A nanobody against the bacterial co-chaperonin GroES

The surface that this nanobody covered on GroES, the partner of the chaperonin GroEL, took in the target's N-terminal segment, parts of several strands and a short loop. It mixed hydrophobic side chains with exposed backbone and charged groups. All structures and binding effects described here were predicted by a model, and experiments might show something different.

Target sequence: MKLRPLHDKVLVKRTEEEETSSGGIILSGSAKEKPSQGEVISVGPGKKNDSGDVVPINVKAGDTVLFGQYAGNEVKVDGEEYLIMSESDIFGVIE

Starting nanobody: DVQLQASGGGSVQAGGSLRLSCVASQNLFDFYFMGWYRQVPGSQRERVALIADDDTRYAGSVEGRFTISRDNAKNSIYLQMNNLKPEDSAVYYCRAVDLHTYWGQGTQVTVSS

Structure prediction before any mutation:
Amino acid sequence: MKLRPLHDKVLVKRTEEEETSSGGIILSGSAKEKPSQGEVISVGPGKKNDSGDVVPINVKAGDTVLFGQYAGNEVKVDGEEYLIMSESDIFGVIE
Amino acid sequence: DVQLQASGGGSVQAGGSLRLSCVASQNLFDFYFMGWYRQVPGSQRERVALIADDDTRYAGSVEGRFTISRDNAKNSIYLQMNNLKPEDSAVYYCRAVDLHTYWGQGTQVTVSS
């Protein structure tokens, strides 16, 4: 089974994070939301602009991406959770 | 259930070549992407090459020396490894991704200096 994202939607599988503290800085601020990491599984073709042209999406299948902890919408398939998010929900590609 | 069968590993001298094969139990169009990964004991698996439709990408350490390809009629992907170096020694795994991830059993590549 495959899910084909539309527009600028991105299918992401959240990766397991190891939480490590390398700084000795004020950790009381660490109660703030921490960004999440995931692998891009599939991408949409891009979003149409006001002229009707498709602006291609800037992430690709297999990329490792960083995004907000609560970004996207959860989807379950066979007991596994995925995220569907917009390109704008992605902070960047790690590589 | 998806099965991946990797083969083609072996021992070669530095500067030599090997070609890895990975046969899937189903049509490659069923996957979002496939790739080759390698692992030395005590390290995490690292991506070596990825193929998604006509898009290919490589780790910087192998770019220009390794080529990933696919043959849809044979449900197979390949990794042509040229100008092999001792640091390329590892167990190589093929991977296929749909809404799940599938791994082959691995094939050992050993490059002697």

Residues are numbered sequentially along each chain, not by an antibody scheme. In the starting complex, the binder's CDR1 loop placed Y32 against the target's K2, L3, L11, I41 and S42, and F33 against I41, A61 and G62. Framework residue R47 hydrogen bonded to the target's G62 backbone, and R57 in CDR2 formed a salt bridge with the target's D63. From CDR3, R95 paired with the target's E39, V97 rested on I41, and L99 and H100 lay near M1 and the stretch from V77 to Y82. Each variant was made from the running best and compared with it.

Variant 1. The predicted effect of L50I+D98G+L99I+H100R on binding was favorable. In CDR3, R100 formed a salt bridge with the target's E80, where histidine had only packed. I99 kept its backbone hydrogen bond to the target's Y82 but shifted its packing from M1, V77 and Y82 to D78 and E80. G98 and, in CDR2, I50 made only faint contact. Exchanging an acid for a base near an acidic patch may have helped, but no single mutation could be credited. All four were carried forward.

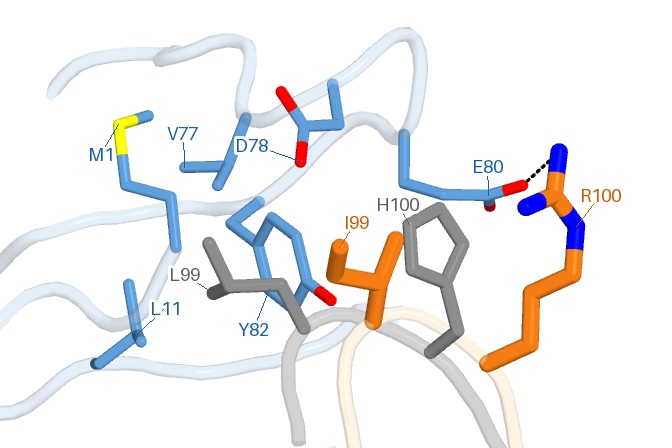
L99I and H100R near the target's M1, V77, D78, E80 and Y82, with old side chains in gray, new ones in orange and target residues in blue. Throughout, dashed lines are the polar contacts of just the one model drawn; the discussion ignores those that don't recur across predictions.

Variant 2. In the F33Y variant, the modelled interaction with the target was weakened. This CDR1 ring still lay against the target's I41, A61 and G62, and its new hydroxyl hydrogen bonded to E39. A hydroxyl gives up water on entering an interface, and the new bond may not have repaid that cost. F33 was retained.

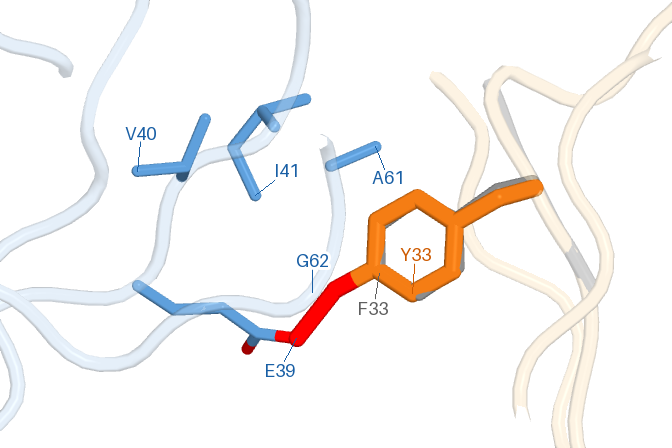
F33Y with the target's E39, I41, A61 and G62.

Variant 3. As far as predicted binding went, F31S+Y32L+A52M+R57Q was strongly detrimental. The model could no longer place the binder with confidence. In the running best, F31 and Y32 had hydrogen bonded to the target's N-terminal segment, and R57 had paired with D63. Leucine lacks a side-chain hydrogen-bonding group, glutamine lacks the charge, and methionine added bulk at 52, near the target's A61. Any of these losses or additions could have contributed, and the set was discarded.

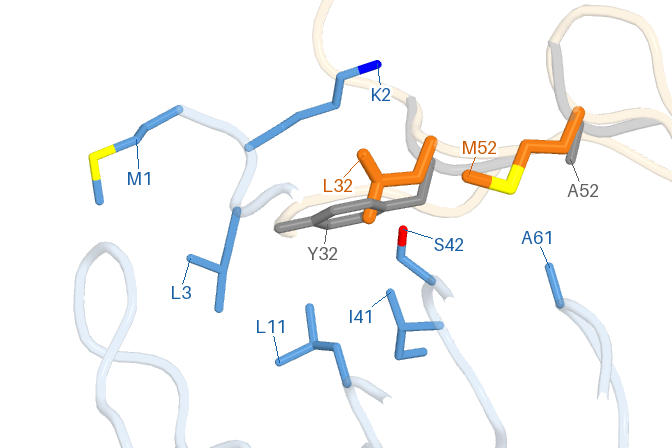
Y32L and A52M laid onto the earlier design's pose, near the target's K2, L3, I41, S42 and A61.

Variant 4. Y32H had a favorable effect on computed binding. Like tyrosine, histidine hydrogen bonded to the target's L3 backbone and lay against K2, I41 and S42, but it packed on L3 in place of L11. The binder's I99 left D78 and E80, packed against K2 and L3, and gained a backbone-to-backbone hydrogen bond with the target's M1, while F31 lost its backbone bond to K2. The smaller ring may have made room for CDR3 to settle against the N-terminus. This became the running best.

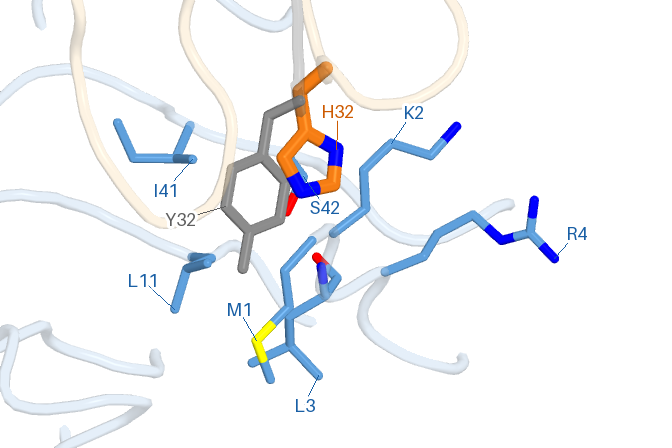
Y32H among the target's K2, L3, L11, I41 and S42.

Variant 5. With F31V, the interaction was predicted to weaken. Both side chains only grazed the target's K2, so the direct contacts explained little. Nearby, the binder's F29 lost its backbone hydrogen bond to K2 and I99 came off L3. New bonds from D30 to the target's M1 and from R47 to D63 apparently did not compensate. The phenylalanine may have helped to shape CDR1, and it stayed.

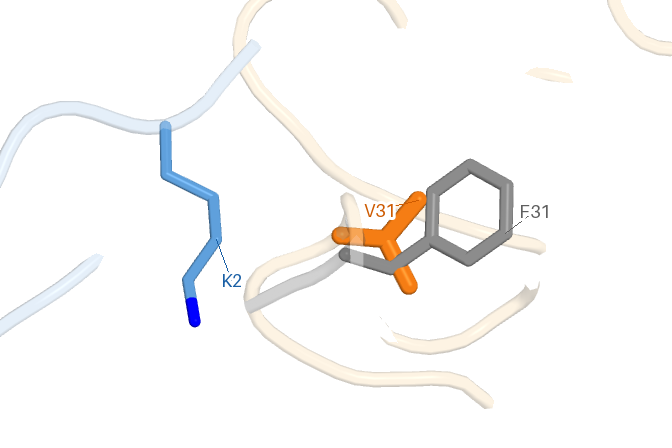
F31V beside the target's K2.

Variant 6. For modelled binding, F31M was detrimental. Methionine also just brushed the target's K2. Again the binder's F29 lost its bond to K2 as D30 gained one to M1, and I99 lost packing on both L3 and Y82. Similar shifts with a short, branched side chain and a long, flexible one suggested that the aromatic ring supported the loop's conformation. F31 was kept.

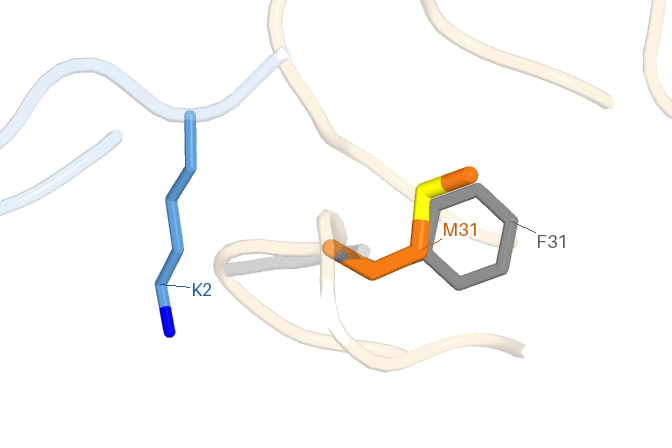
F31M beside the target's K2.

Variant 7. The predicted effect of D30Y+F31D+H32V+R95H was highly unfavorable. No reliable complex emerged. Valine could not reproduce the side-chain bond from H32 to the target's L3 backbone, and a shorter, mostly neutral histidine was a poor substitute for R95 opposite the target's E39. The ring at 31 was gone too, so the damage could not be assigned to one mutation. None was kept.

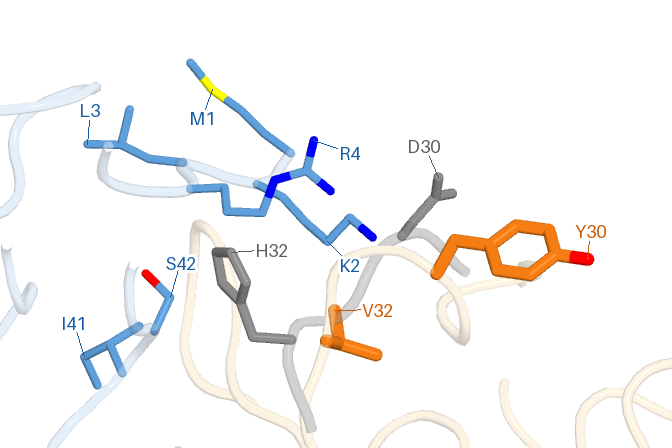
H32V and D30Y laid onto the earlier design's pose, near the target's M1, K2, L3, I41 and S42.

Variant 8. In the I99L variant, the computed interaction was preserved. Leucine packed against the same target residues, M1, K2, L3, V77 and Y82, and kept the backbone hydrogen bonds to M1 and Y82. This largely hydrophobic site seemed indifferent to where a side chain of this size branched. With nothing gained, I99 remained.

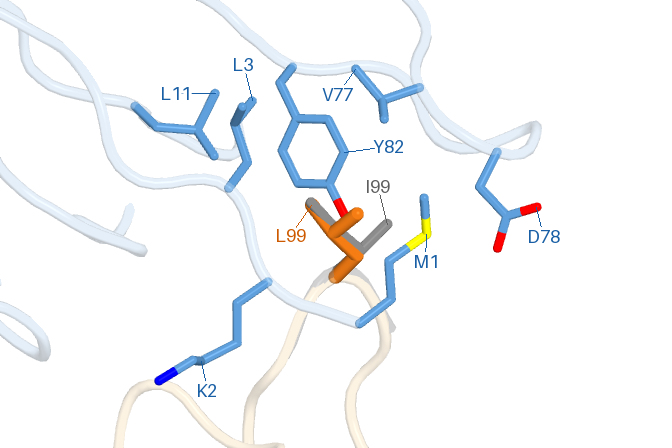
I99L among the target's M1, K2, L3, V77 and Y82.

Variant 9. As far as binding was concerned, I50Q was predicted to be neutral. Isoleucine had rested on the target's G62, whereas glutamine hydrogen bonded to the A61 backbone. The exposed loop appeared to accept a nonpolar contact or a polar one about equally. The running best kept I50.

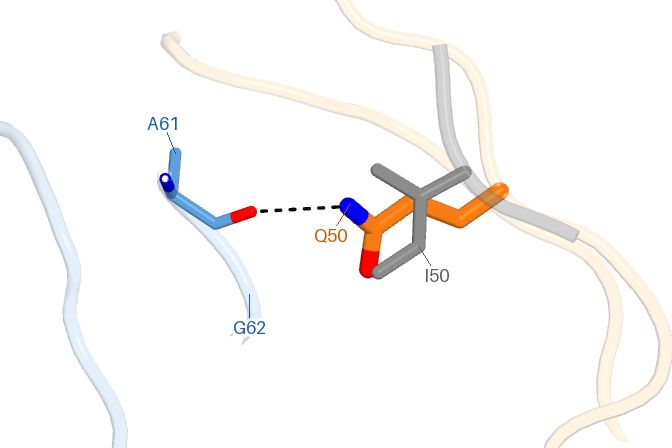
I50Q next to the target's A61 and G62.

Variant 10. F31V+H32S+F33L+I50T had a strongly unfavorable effect on predicted binding. The binding pose became uncertain. Three consecutive rings were removed from CDR1, including H32 at the target's N-terminal segment and F33 over A61 and G62, while threonine replaced another side chain resting on G62. The smaller residues probably filled this surface poorly, though only F31V had been tested alone. The running best was unchanged.

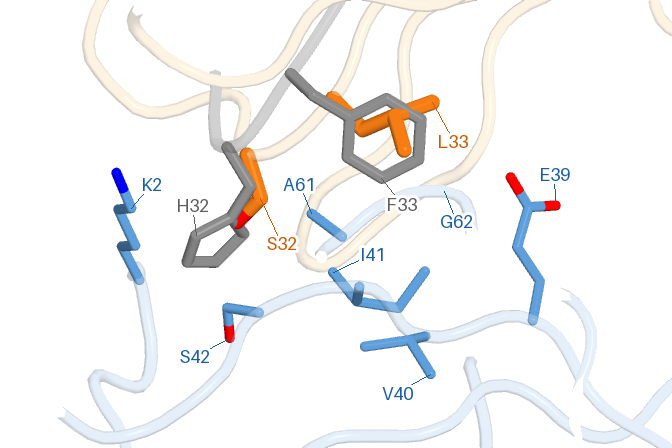
H32S and F33L with the target's K2, I41, S42, A61 and G62.

Variant 11. With F29R, the modelled interaction was maintained. This CDR1 position hydrogen bonded to the target's K2 through its backbone, which arginine did as well as phenylalanine. That probably explained why so different a side chain was tolerated. The binder's I99 and R100 gained packing on the target's E80, and I99 lost it on L3. The mutation was not adopted.

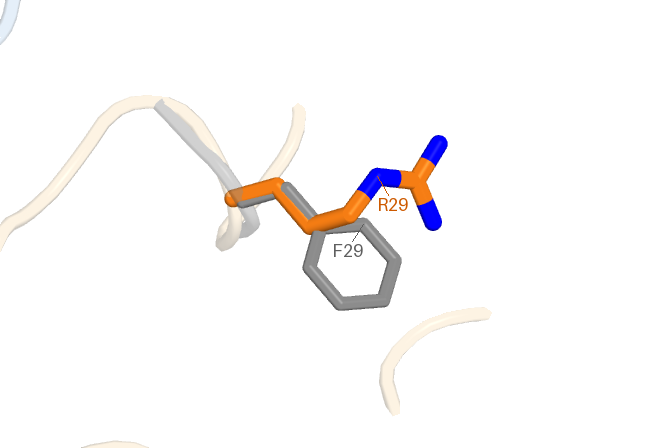
F29R, with no target residue close enough to be drawn.

Variant 12. For computed binding, I99Y was severely detrimental. Tyrosine still packed on the target's M1, K2, V77 and Y82, but the backbone-to-backbone bond with M1 disappeared. It hydrogen bonded to the target's L3 backbone, while the binder's H32 lost its own bond there and R100 lost a salt bridge to D78. The larger, polar ring seemed to compete with H32 in a site better suited to isoleucine or leucine. I99 stayed.

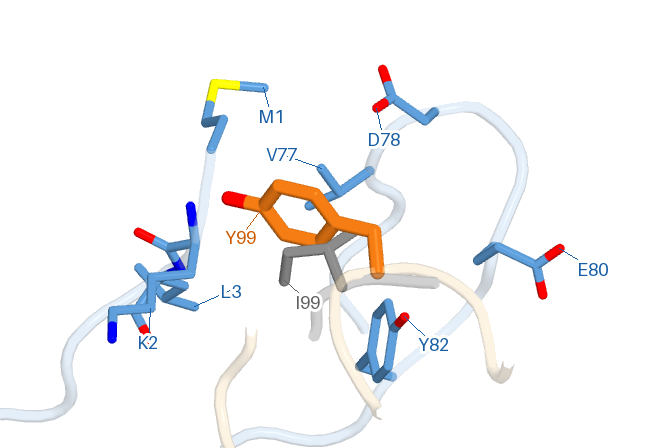
I99Y among the target's M1, K2, L3, V77 and Y82.

Variant 13. The expected effect of H32Y+R57K+R95F+I99L on binding was very unfavorable. The model found no convincing arrangement for the pair. Tyrosine at 32 and leucine at 99 had both appeared in well-defined complexes, so suspicion fell mainly on the loss of the arginines. Phenylalanine could not form a salt bridge with the target's E39, and lysine might not span both D63 and the A61 backbone. This variant could not separate those effects, and it was dropped.

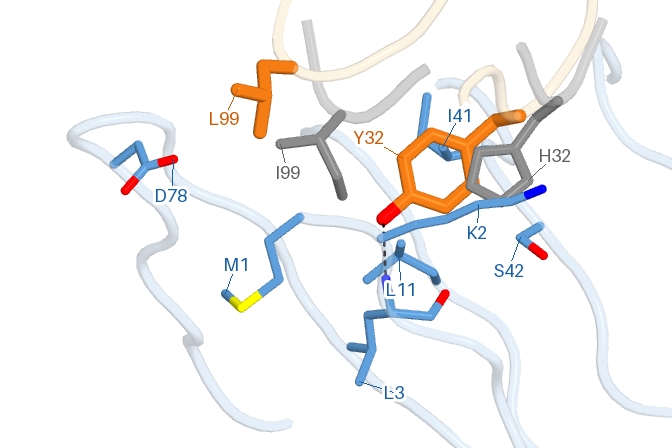
I99L and H32Y near the target's M1, K2, L3, L11 and I41.

Variant 14. In the R100P variant, the predicted interaction was strengthened. Arginine had formed salt bridges with the target's D78 and E80 and a hydrogen bond to the D78 backbone, whereas proline only skimmed E80 and Y82. Next door, I99 gained packing on the target's L11 but lost its packing on K2 and its backbone bond to Y82. The contacts alone did not explain the gain. Proline may have stiffened CDR3 in a useful shape, and exposed salt bridges often contribute little. This became the running best.

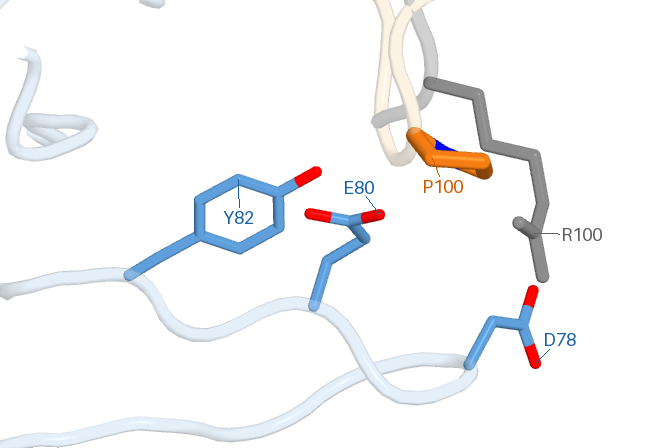
R100P near the target's D78, E80 and Y82.

Variant 15. As far as modelled binding went, R95G was highly detrimental. Without the arginine that had paired with the target's E39, the binder had no dependable pose. This single mutation isolated the importance of position 95, although glycine could have loosened the base of CDR3 as well as removing the salt bridge. R95 was retained.

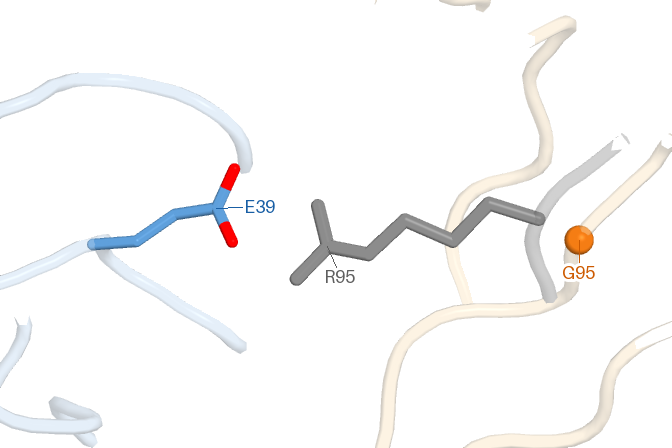
R95G opposite the target's E39.

Variant 16. G98Y had a large unfavorable effect on predicted binding. Glycine had made only slight contact with the target's M1, I41 and Y82. Tyrosine packed against M1 and K2, but the binder's I99 lost its contact with L11. The ring may have kept its neighbor from seating fully, or the turn may have preferred glycine's backbone freedom. G98 remained.

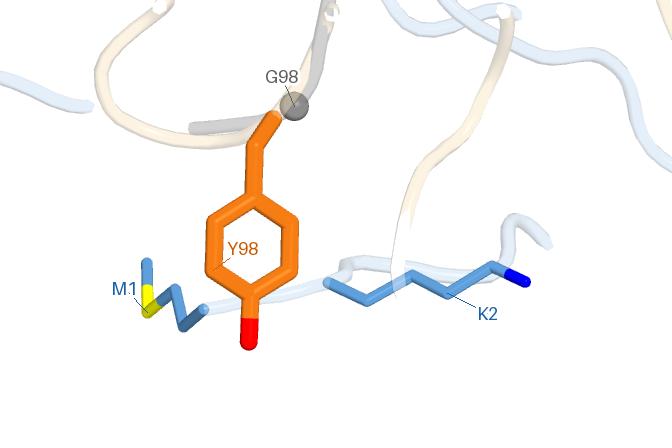
G98Y beside the target's M1 and K2.

The best design overall was variant 14, which differed from the start by Y32H+L50I+D98G+L99I+H100P. Its predicted binding was far better than that of the starting nanobody, and its interface was modelled with moderate confidence.

Final nanobody: DVQLQASGGGSVQAGGSLRLSCVASQNLFDFHFMGWYRQVPGSQRERVAIIADDDTRYAGSVEGRFTISRDNAKNSIYLQMNNLKPEDSAVYYCRAVGIPTYWGQGTQVTVSS

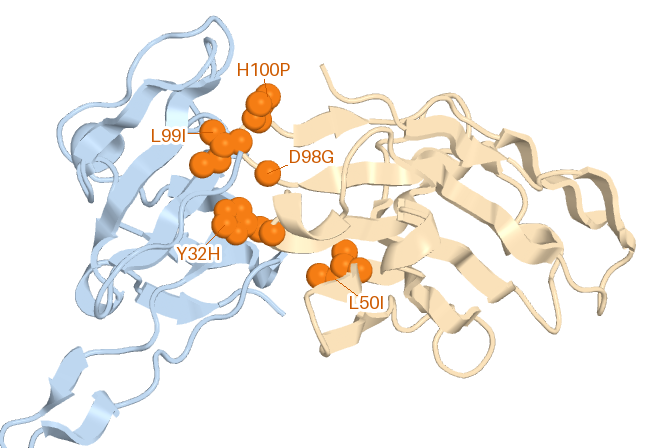
The whole final complex, with the target in pale blue, the binder in pale orange and the side chains that differ from the start as orange spheres.

At the target's N-terminus, the predictions favored a compact hydrogen-bonding ring at binder position 32, with histidine reaching the L3 backbone. Beside it, they favored isoleucine or leucine at 99, against the hydrophobic patch of M1, L3, V77 and Y82. Across the rest of the site, the best design kept F33 and V97 on the target's I41, R95 opposite E39, and R57 opposite D63, though V97 was never varied and R57 never alone. Phenylalanine at 31, glycine at 98 and proline at 100 were preferred, possibly for loop shape, while positions 29 and 50 tolerated the polar replacements tried. The changes to avoid were removing R95, putting tyrosine at 33, 98 or 99, and stripping the rings from CDR1 positions 31 to 33.